Shaping a nanobody against the iron donor protein CyaY

A lone tryptophan stands out in this site on the bacterial iron donor protein CyaY, amid valine-rich strands and the loops that border them. What should a nanobody offer such a surface?

The target sequence: MASSDYYEQIEETFEAVEVALESLPDDVDIRGAEGVINATFSNGVVFVFSRQPPTEQLWLATPGGGFHYTWHDDTRTWRDTKSGESFHAFLIEELATHTGLTLIWDDR

The starting nanobody: QVQLQESGGGTVQPGGSLKLSCSAAPESNQTIQYMGWFRQAPGQEREFVAGINWETGKAYYADSVKGRFTISRDNAMNAVYLQMNSVKAEDTAVYYCAALILRRTGGLNEPVYYWGQGTQVTVSS

Every structure and binding effect here is computed, and none is measured. Residues are numbered sequentially along each chain, without an antibody scheme.

At the start, the binder's CDR3 loop lies across the target's Val46, Val48 and that tryptophan, Trp59. CDR1 and CDR2 meet the target around Gly44, and framework residues rest against its Asn43, Gly44 and Pro63. Each mutant carries one swap in the binder and is compared with the parent, the best design so far.

1. How does Y34Q, in CDR1, compare with the parent in affinity? It is predicted to outperform it. The tyrosine hydrogen-bonds to the backbone of target Gly44 and leans on Val46, while glutamine keeps the bond and gives up the packing. The ring therefore seems unnecessary here, and this mutant becomes the parent.

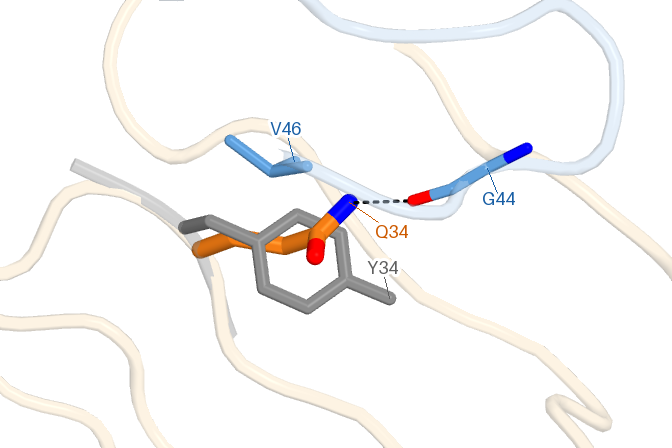
Y34Q beside target Gly44 and Val46, with the old side chain gray, the new one orange and target residues blue. Each close-up shows one of several predicted models, with close polar atoms joined by dashes; a bond that most other predictions lack is treated as absent in the text.

2. Would ordering Y60L, in CDR2, give us a better binder? No, the prediction is a far worse one. The tyrosine lies against target Thr40 and Gly44, and leucine may fit that surface poorly, though the mutant has no reliable pose to inspect. We keep the parent.

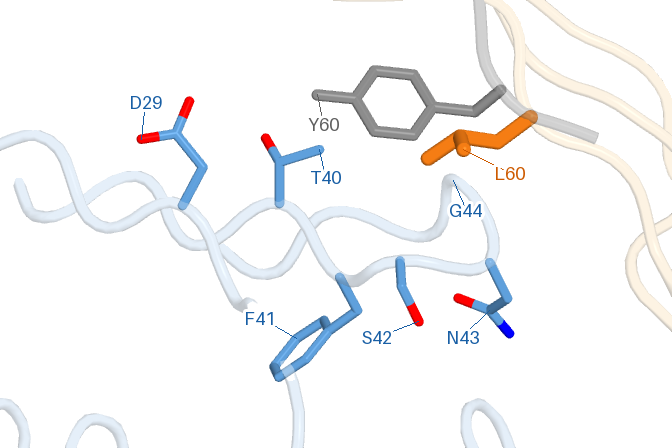
Y60L near target Asp29 and the stretch from Thr40 to Gly44.

3. How does Y113W, in CDR3, fare against the target? It fares far worse in the prediction and is dropped. Tyrosine hydrogen-bonds to the backbone of target Val46 while nestling against Ala61, Thr62 and Pro63. With tryptophan the binder cannot be placed with confidence, perhaps because the larger ring cannot reproduce that geometry.

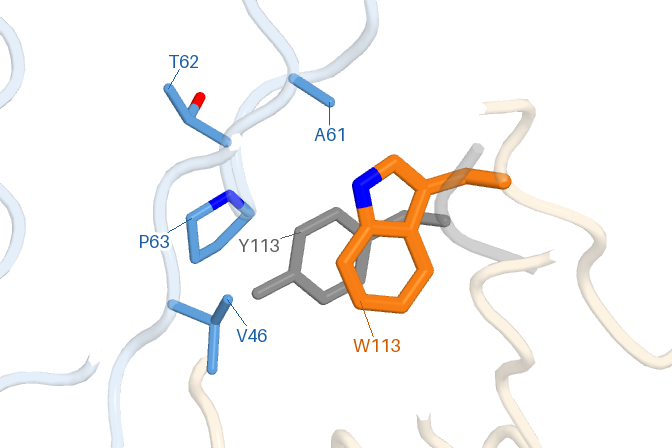
Y113W with target Val46, Ala61, Thr62 and Pro63.

4. How does the smaller, polar Y113N compare in affinity? It is predicted to fall far short of the parent, which stays. No dependable pose emerges. Asparagine can form hydrogen bonds, but is probably too short to reach the backbone of target Val46 as tyrosine does.

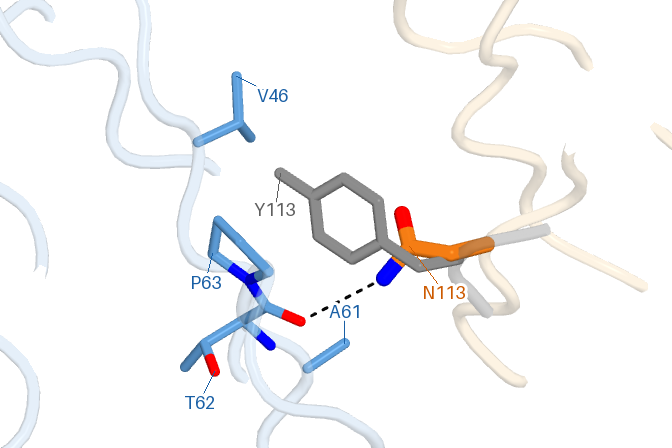
Y113N with target Val46, Ala61, Thr62 and Pro63.

5. Would V112S, next door in CDR3, give a better binder? Yes, a better one is predicted, and we carry it forward. Valine has no lasting contact with the target, and serine only grazes its Ala61. So faint a touch hardly explains the gain; a small polar residue may simply suit the loop.

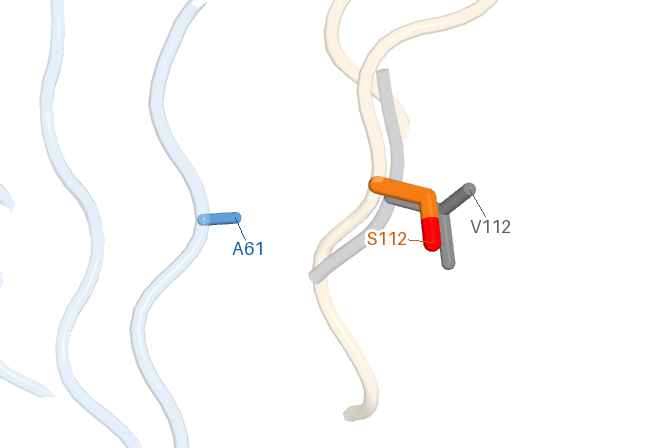
V112S beside target Ala61.

6. How does L100Y, also in CDR3, fare? Its computed binding is far worse, so leucine stays. Leucine sits on target Val46 and Val48, whereas the mutant finds no convincing placement. Pressing a long side chain with a hydroxyl tip against those greasy valines may be costly.

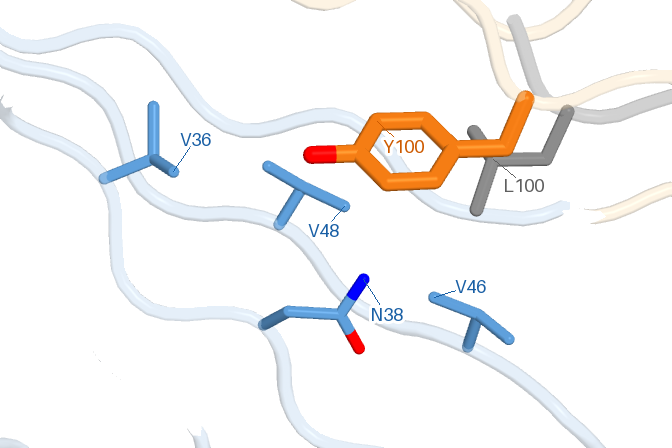
L100Y with target Val36, Asn38, Val46 and Val48.

7. Where does Y113G stand against the parent in affinity? It falls far short in the calculation and is discarded. Glycine removes the side chain that bonds to the backbone of target Val46 and rests on Thr62 and Pro63. The pose becomes uncertain, as we might expect if an anchor is lost.

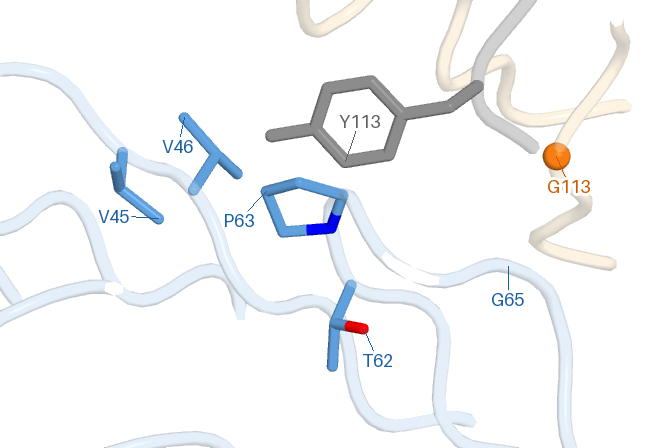
Y113G with target Val45, Val46, Thr62, Pro63 and Gly65.

8. Would ordering Y60S improve on the parent? No, it is predicted to bind worse, and tyrosine remains. The ring covers target Thr40, Asn43 and Gly44 in this parent, while serine merely brushes the latter two. Lost packing is a likely cost, but size cannot be everything, since the larger leucine suffers more against its own parent.

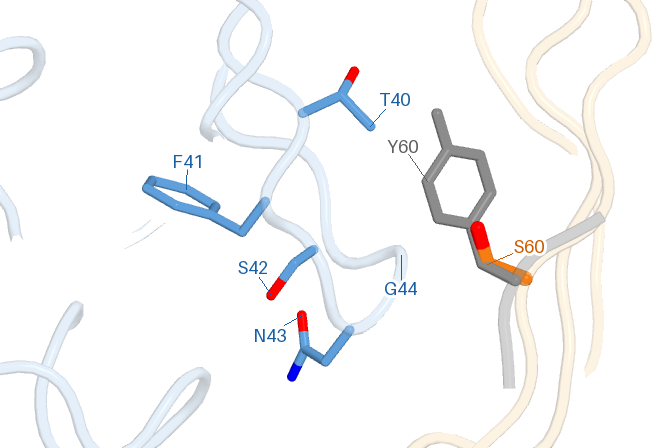
Y60S along the target stretch from Thr40 to Gly44.

9. How does Q33H, in CDR1, fare against the target? It is predicted to fare far worse and is set aside. Glutamine scarcely reaches target Asn38, while histidine forms a hydrogen bond with it. The contacts do not explain the loss, and they remind us that a new bond guarantees nothing.

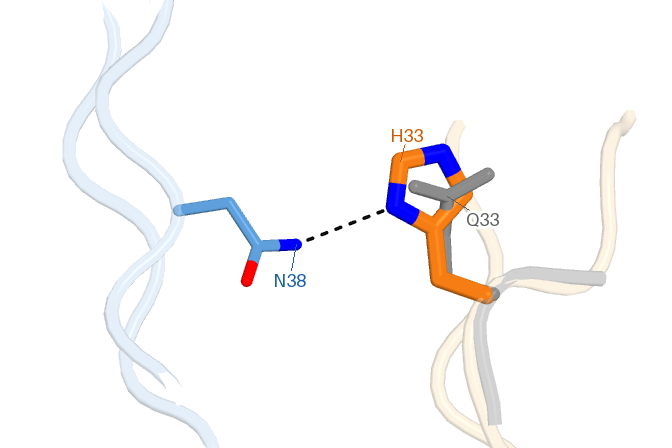
Q33H beside target Asn38.

10. How does the affinity of L100S compare? As modelled, it falls short of the parent, which we retain. Serine only skims target Val46 and Val48, where leucine is well seated. Elsewhere, binder Asn109 gains contact with target Val36, and binder Pro111 with target Trp59, apparently without making up for the lost hydrophobic cover.

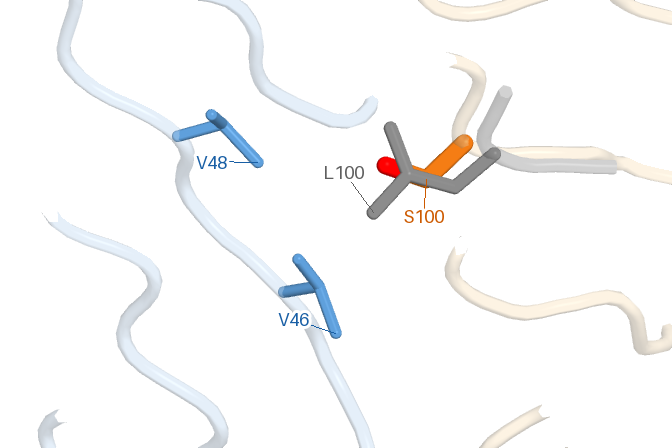
L100S with target Val46 and Val48.

11. Would Q34Y, restoring the original residue, give a better binder? No, the prediction is a worse one, so glutamine stays. Both residues bond to the backbone of target Gly44. Tyrosine adds packing on target Val46, and binder Tyr113 regains target Ala61. These additions do not account for the decline, but the preference agrees with the first mutant.

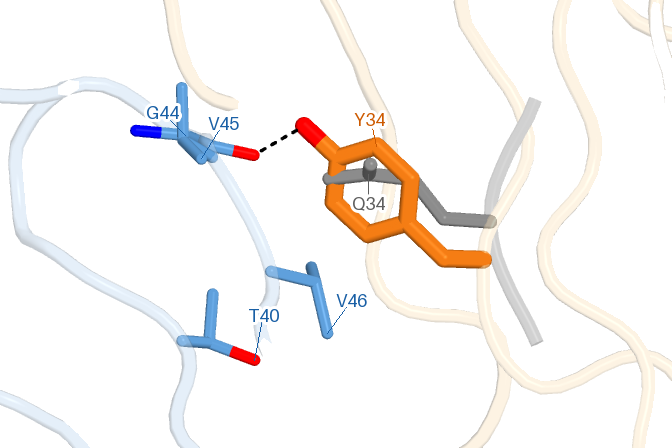
Q34Y with target Thr40, Gly44, Val45 and Val46.

12. How does P111Y, in CDR3, fare? It fares better in the prediction and becomes the parent. Proline contacts target Val48, Ser50 and Ala61, whereas tyrosine lies on Val36 and Val48. Meanwhile binder Leu100 leaves target Val48, binder Arg104 loses a salt bridge to target Glu34, and binder Asn109 loses its backbone hydrogen bond to target Ser50. A ring spread over the valines plausibly outweighs those losses.

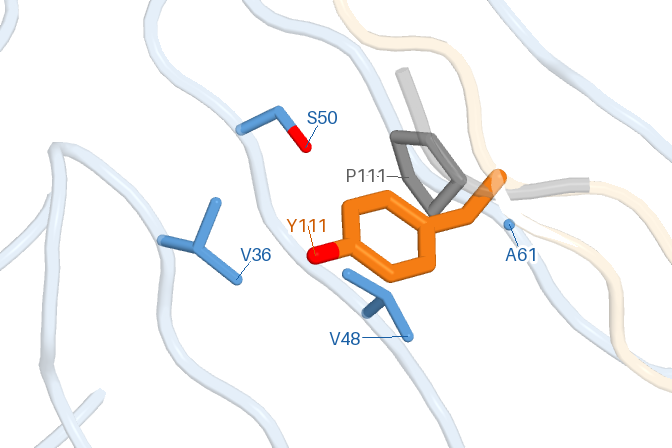
P111Y with target Val36, Val48, Ser50 and Ala61.

13. How does Q33L compare with this new parent in affinity? It is computed to outperform it, and we keep the swap. Neither glutamine nor leucine holds a persistent contact with the target here, so the interface offers no explanation. An effect on the shape of CDR1 is possible.

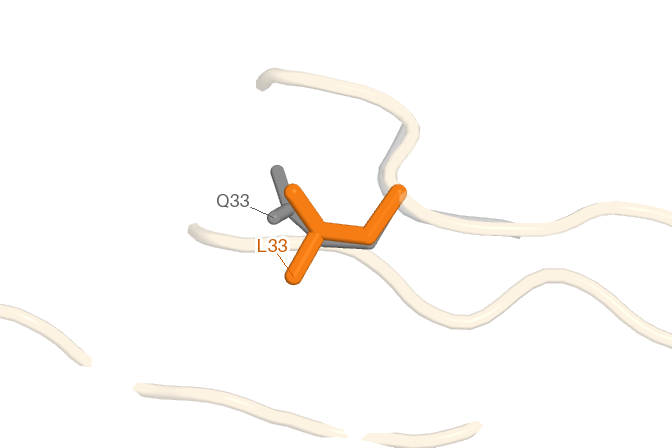
Q33L, with no target residue close enough to be drawn.

14. Would ordering E55S, in CDR2, give us a better binder? No, a roughly equivalent one is predicted, and the parent stands. Glutamate forms a salt bridge with target Arg31, and serine puts no stable contact in its place. The bridge seems to add little, perhaps because water satisfies both charges nearly as well.

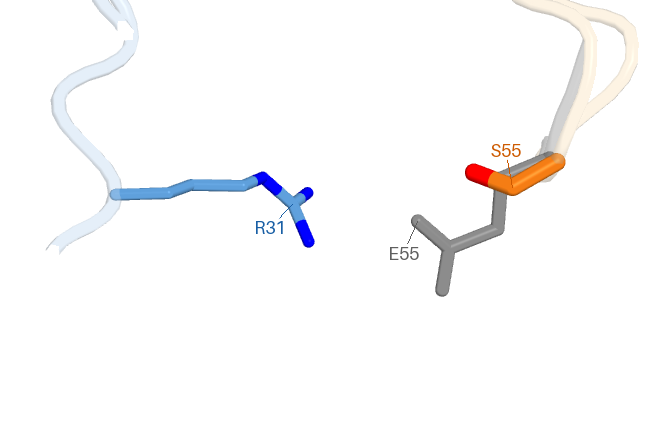
E55S beside target Arg31.

15. How does Y113S fare against the target? It fares far worse by computation and is not kept. The mutant yields no trustworthy pose. Serine retains a hydroxyl, but presumably cannot deliver it to the backbone of target Val46, and it has no ring to lay against Thr62 and Pro63.

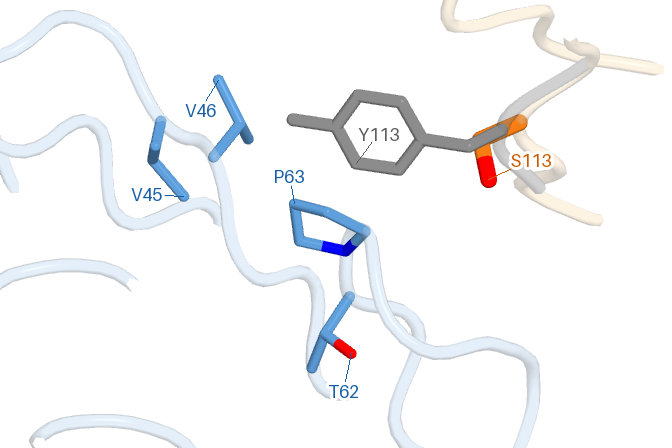
Y113S laid onto the parent's pose, with target Val45, Val46, Thr62 and Pro63.

16. How does Y60L compare in affinity now that the parent has changed? It is again predicted to fall far short, so tyrosine stays. Close packing on target Thr40 and Gly44 dwindles to a glancing touch, and target Val45 trades binder Phe48 for binder Phe38. Branched leucine may substitute poorly for a flat ring and also shift how the framework sits.

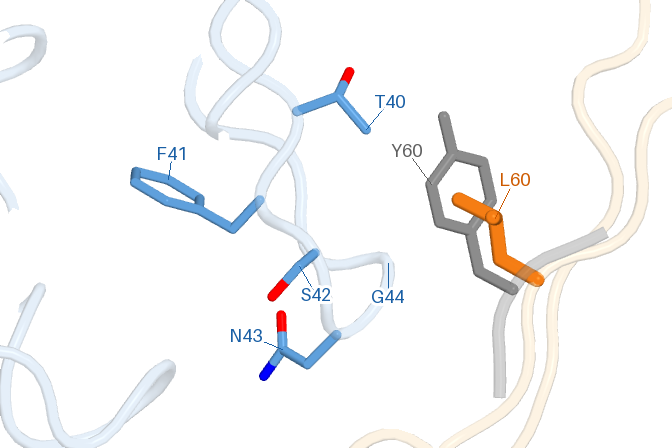
Y60L along the target stretch from Thr40 to Gly44.

17. Would Y113W give a better binder in the present parent? No, the prediction is once more far worse, and the parent holds. Tyrosine's hold on target Val46, Thr62 and Pro63 gives way to an unresolved pose. The repeat suggests a local mismatch that the intervening swaps do not relieve.

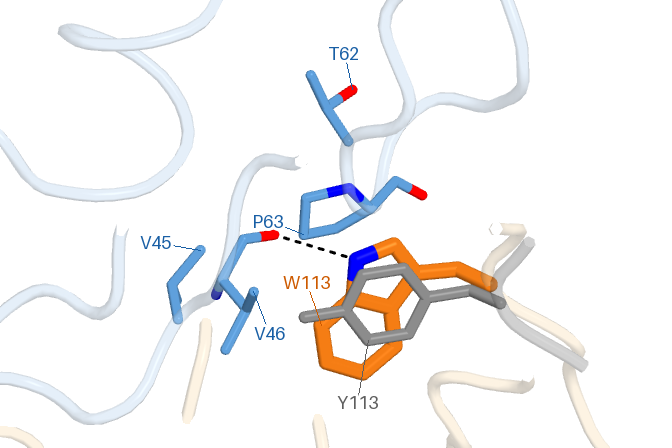
Y113W with target Val45, Val46, Thr62 and Pro63.

18. How does L100F fare? It is predicted to fare about equally, and leucine is retained. Leucine now rests only on target Val46, while phenylalanine also reaches Val48 and Ala61. However, binder Leu108 loses target Pro54, which may cancel the gain. Tolerance of this ring points to the hydroxyl as the trouble in L100Y, although the parents differ.

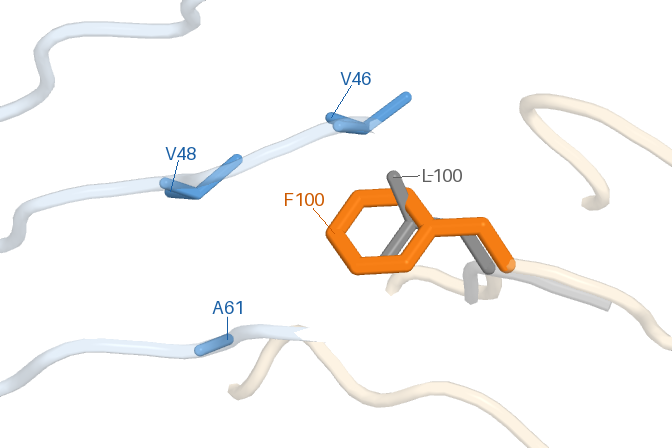
L100F with target Val46, Val48 and Ala61.

19. How does Y113Q compare with the parent in affinity? It is predicted to fall far short, leaving the parent unchanged. No credible pose shows us its contacts. Glutamine reaches farther than asparagine, but a flexible amide probably cannot both bond to the backbone of target Val46 and cover Thr62 and Pro63.

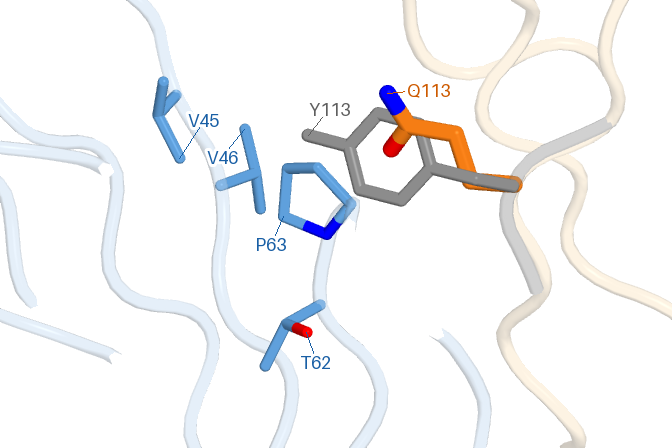
Y113Q laid onto the parent's pose, with target Val45, Val46, Thr62 and Pro63.

The best design overall is mutant 13, which carries Q33L, Y34Q, P111Y and V112S. It is predicted to bind far better than the start, with a confidently modelled interface.

Its sequence: QVQLQESGGGTVQPGGSLKLSCSAAPESNQTILQMGWFRQAPGQEREFVAGINWETGKAYYADSVKGRFTISRDNAMNAVYLQMNSVKAEDTAVYYCAALILRRTGGLNEYSYYWGQGTQVTVSS

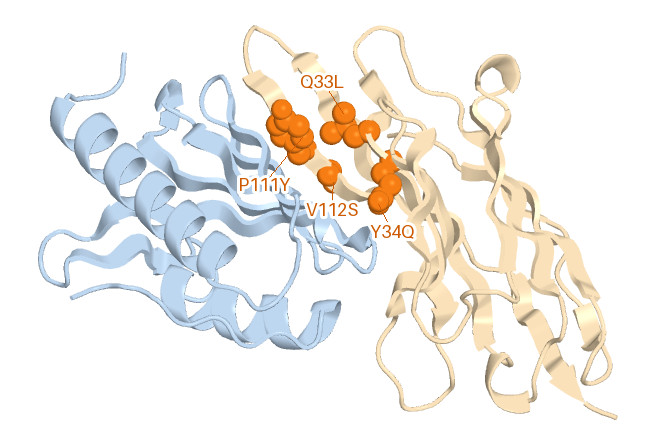
The whole final complex, with the target pale blue, the binder pale orange and side chains that differ from the start as orange spheres.

So what does CyaY want from a binder? The predictions favor, above all, tyrosine at binder position 113, bonding to the backbone of target Val46 while lying against Thr62 and Pro63. They also favor tyrosine at binder position 60, over target Thr40 and Gly44. The target's valines appear to want hydrophobic cover, from leucine or phenylalanine at binder position 100 and a tyrosine ring at 111. At binder position 34, glutamine is preferred to tyrosine for the bond to the backbone of target Gly44.

Binder Leu33 and Ser112 are favored despite little or no contact, while the salt bridge from binder Glu55 looks optional. The binder's Phe38, Phe48 and Trp115 line the interface, and its Glu110 meets target Trp59, but no swap tests them. The predictions advise against replacing binder Tyr113 or Tyr60, against serine or tyrosine at 100, and against histidine at 33. Nor do they reward contacts for their own sake: fit and chemistry seem to matter more than how much of the target a side chain touches.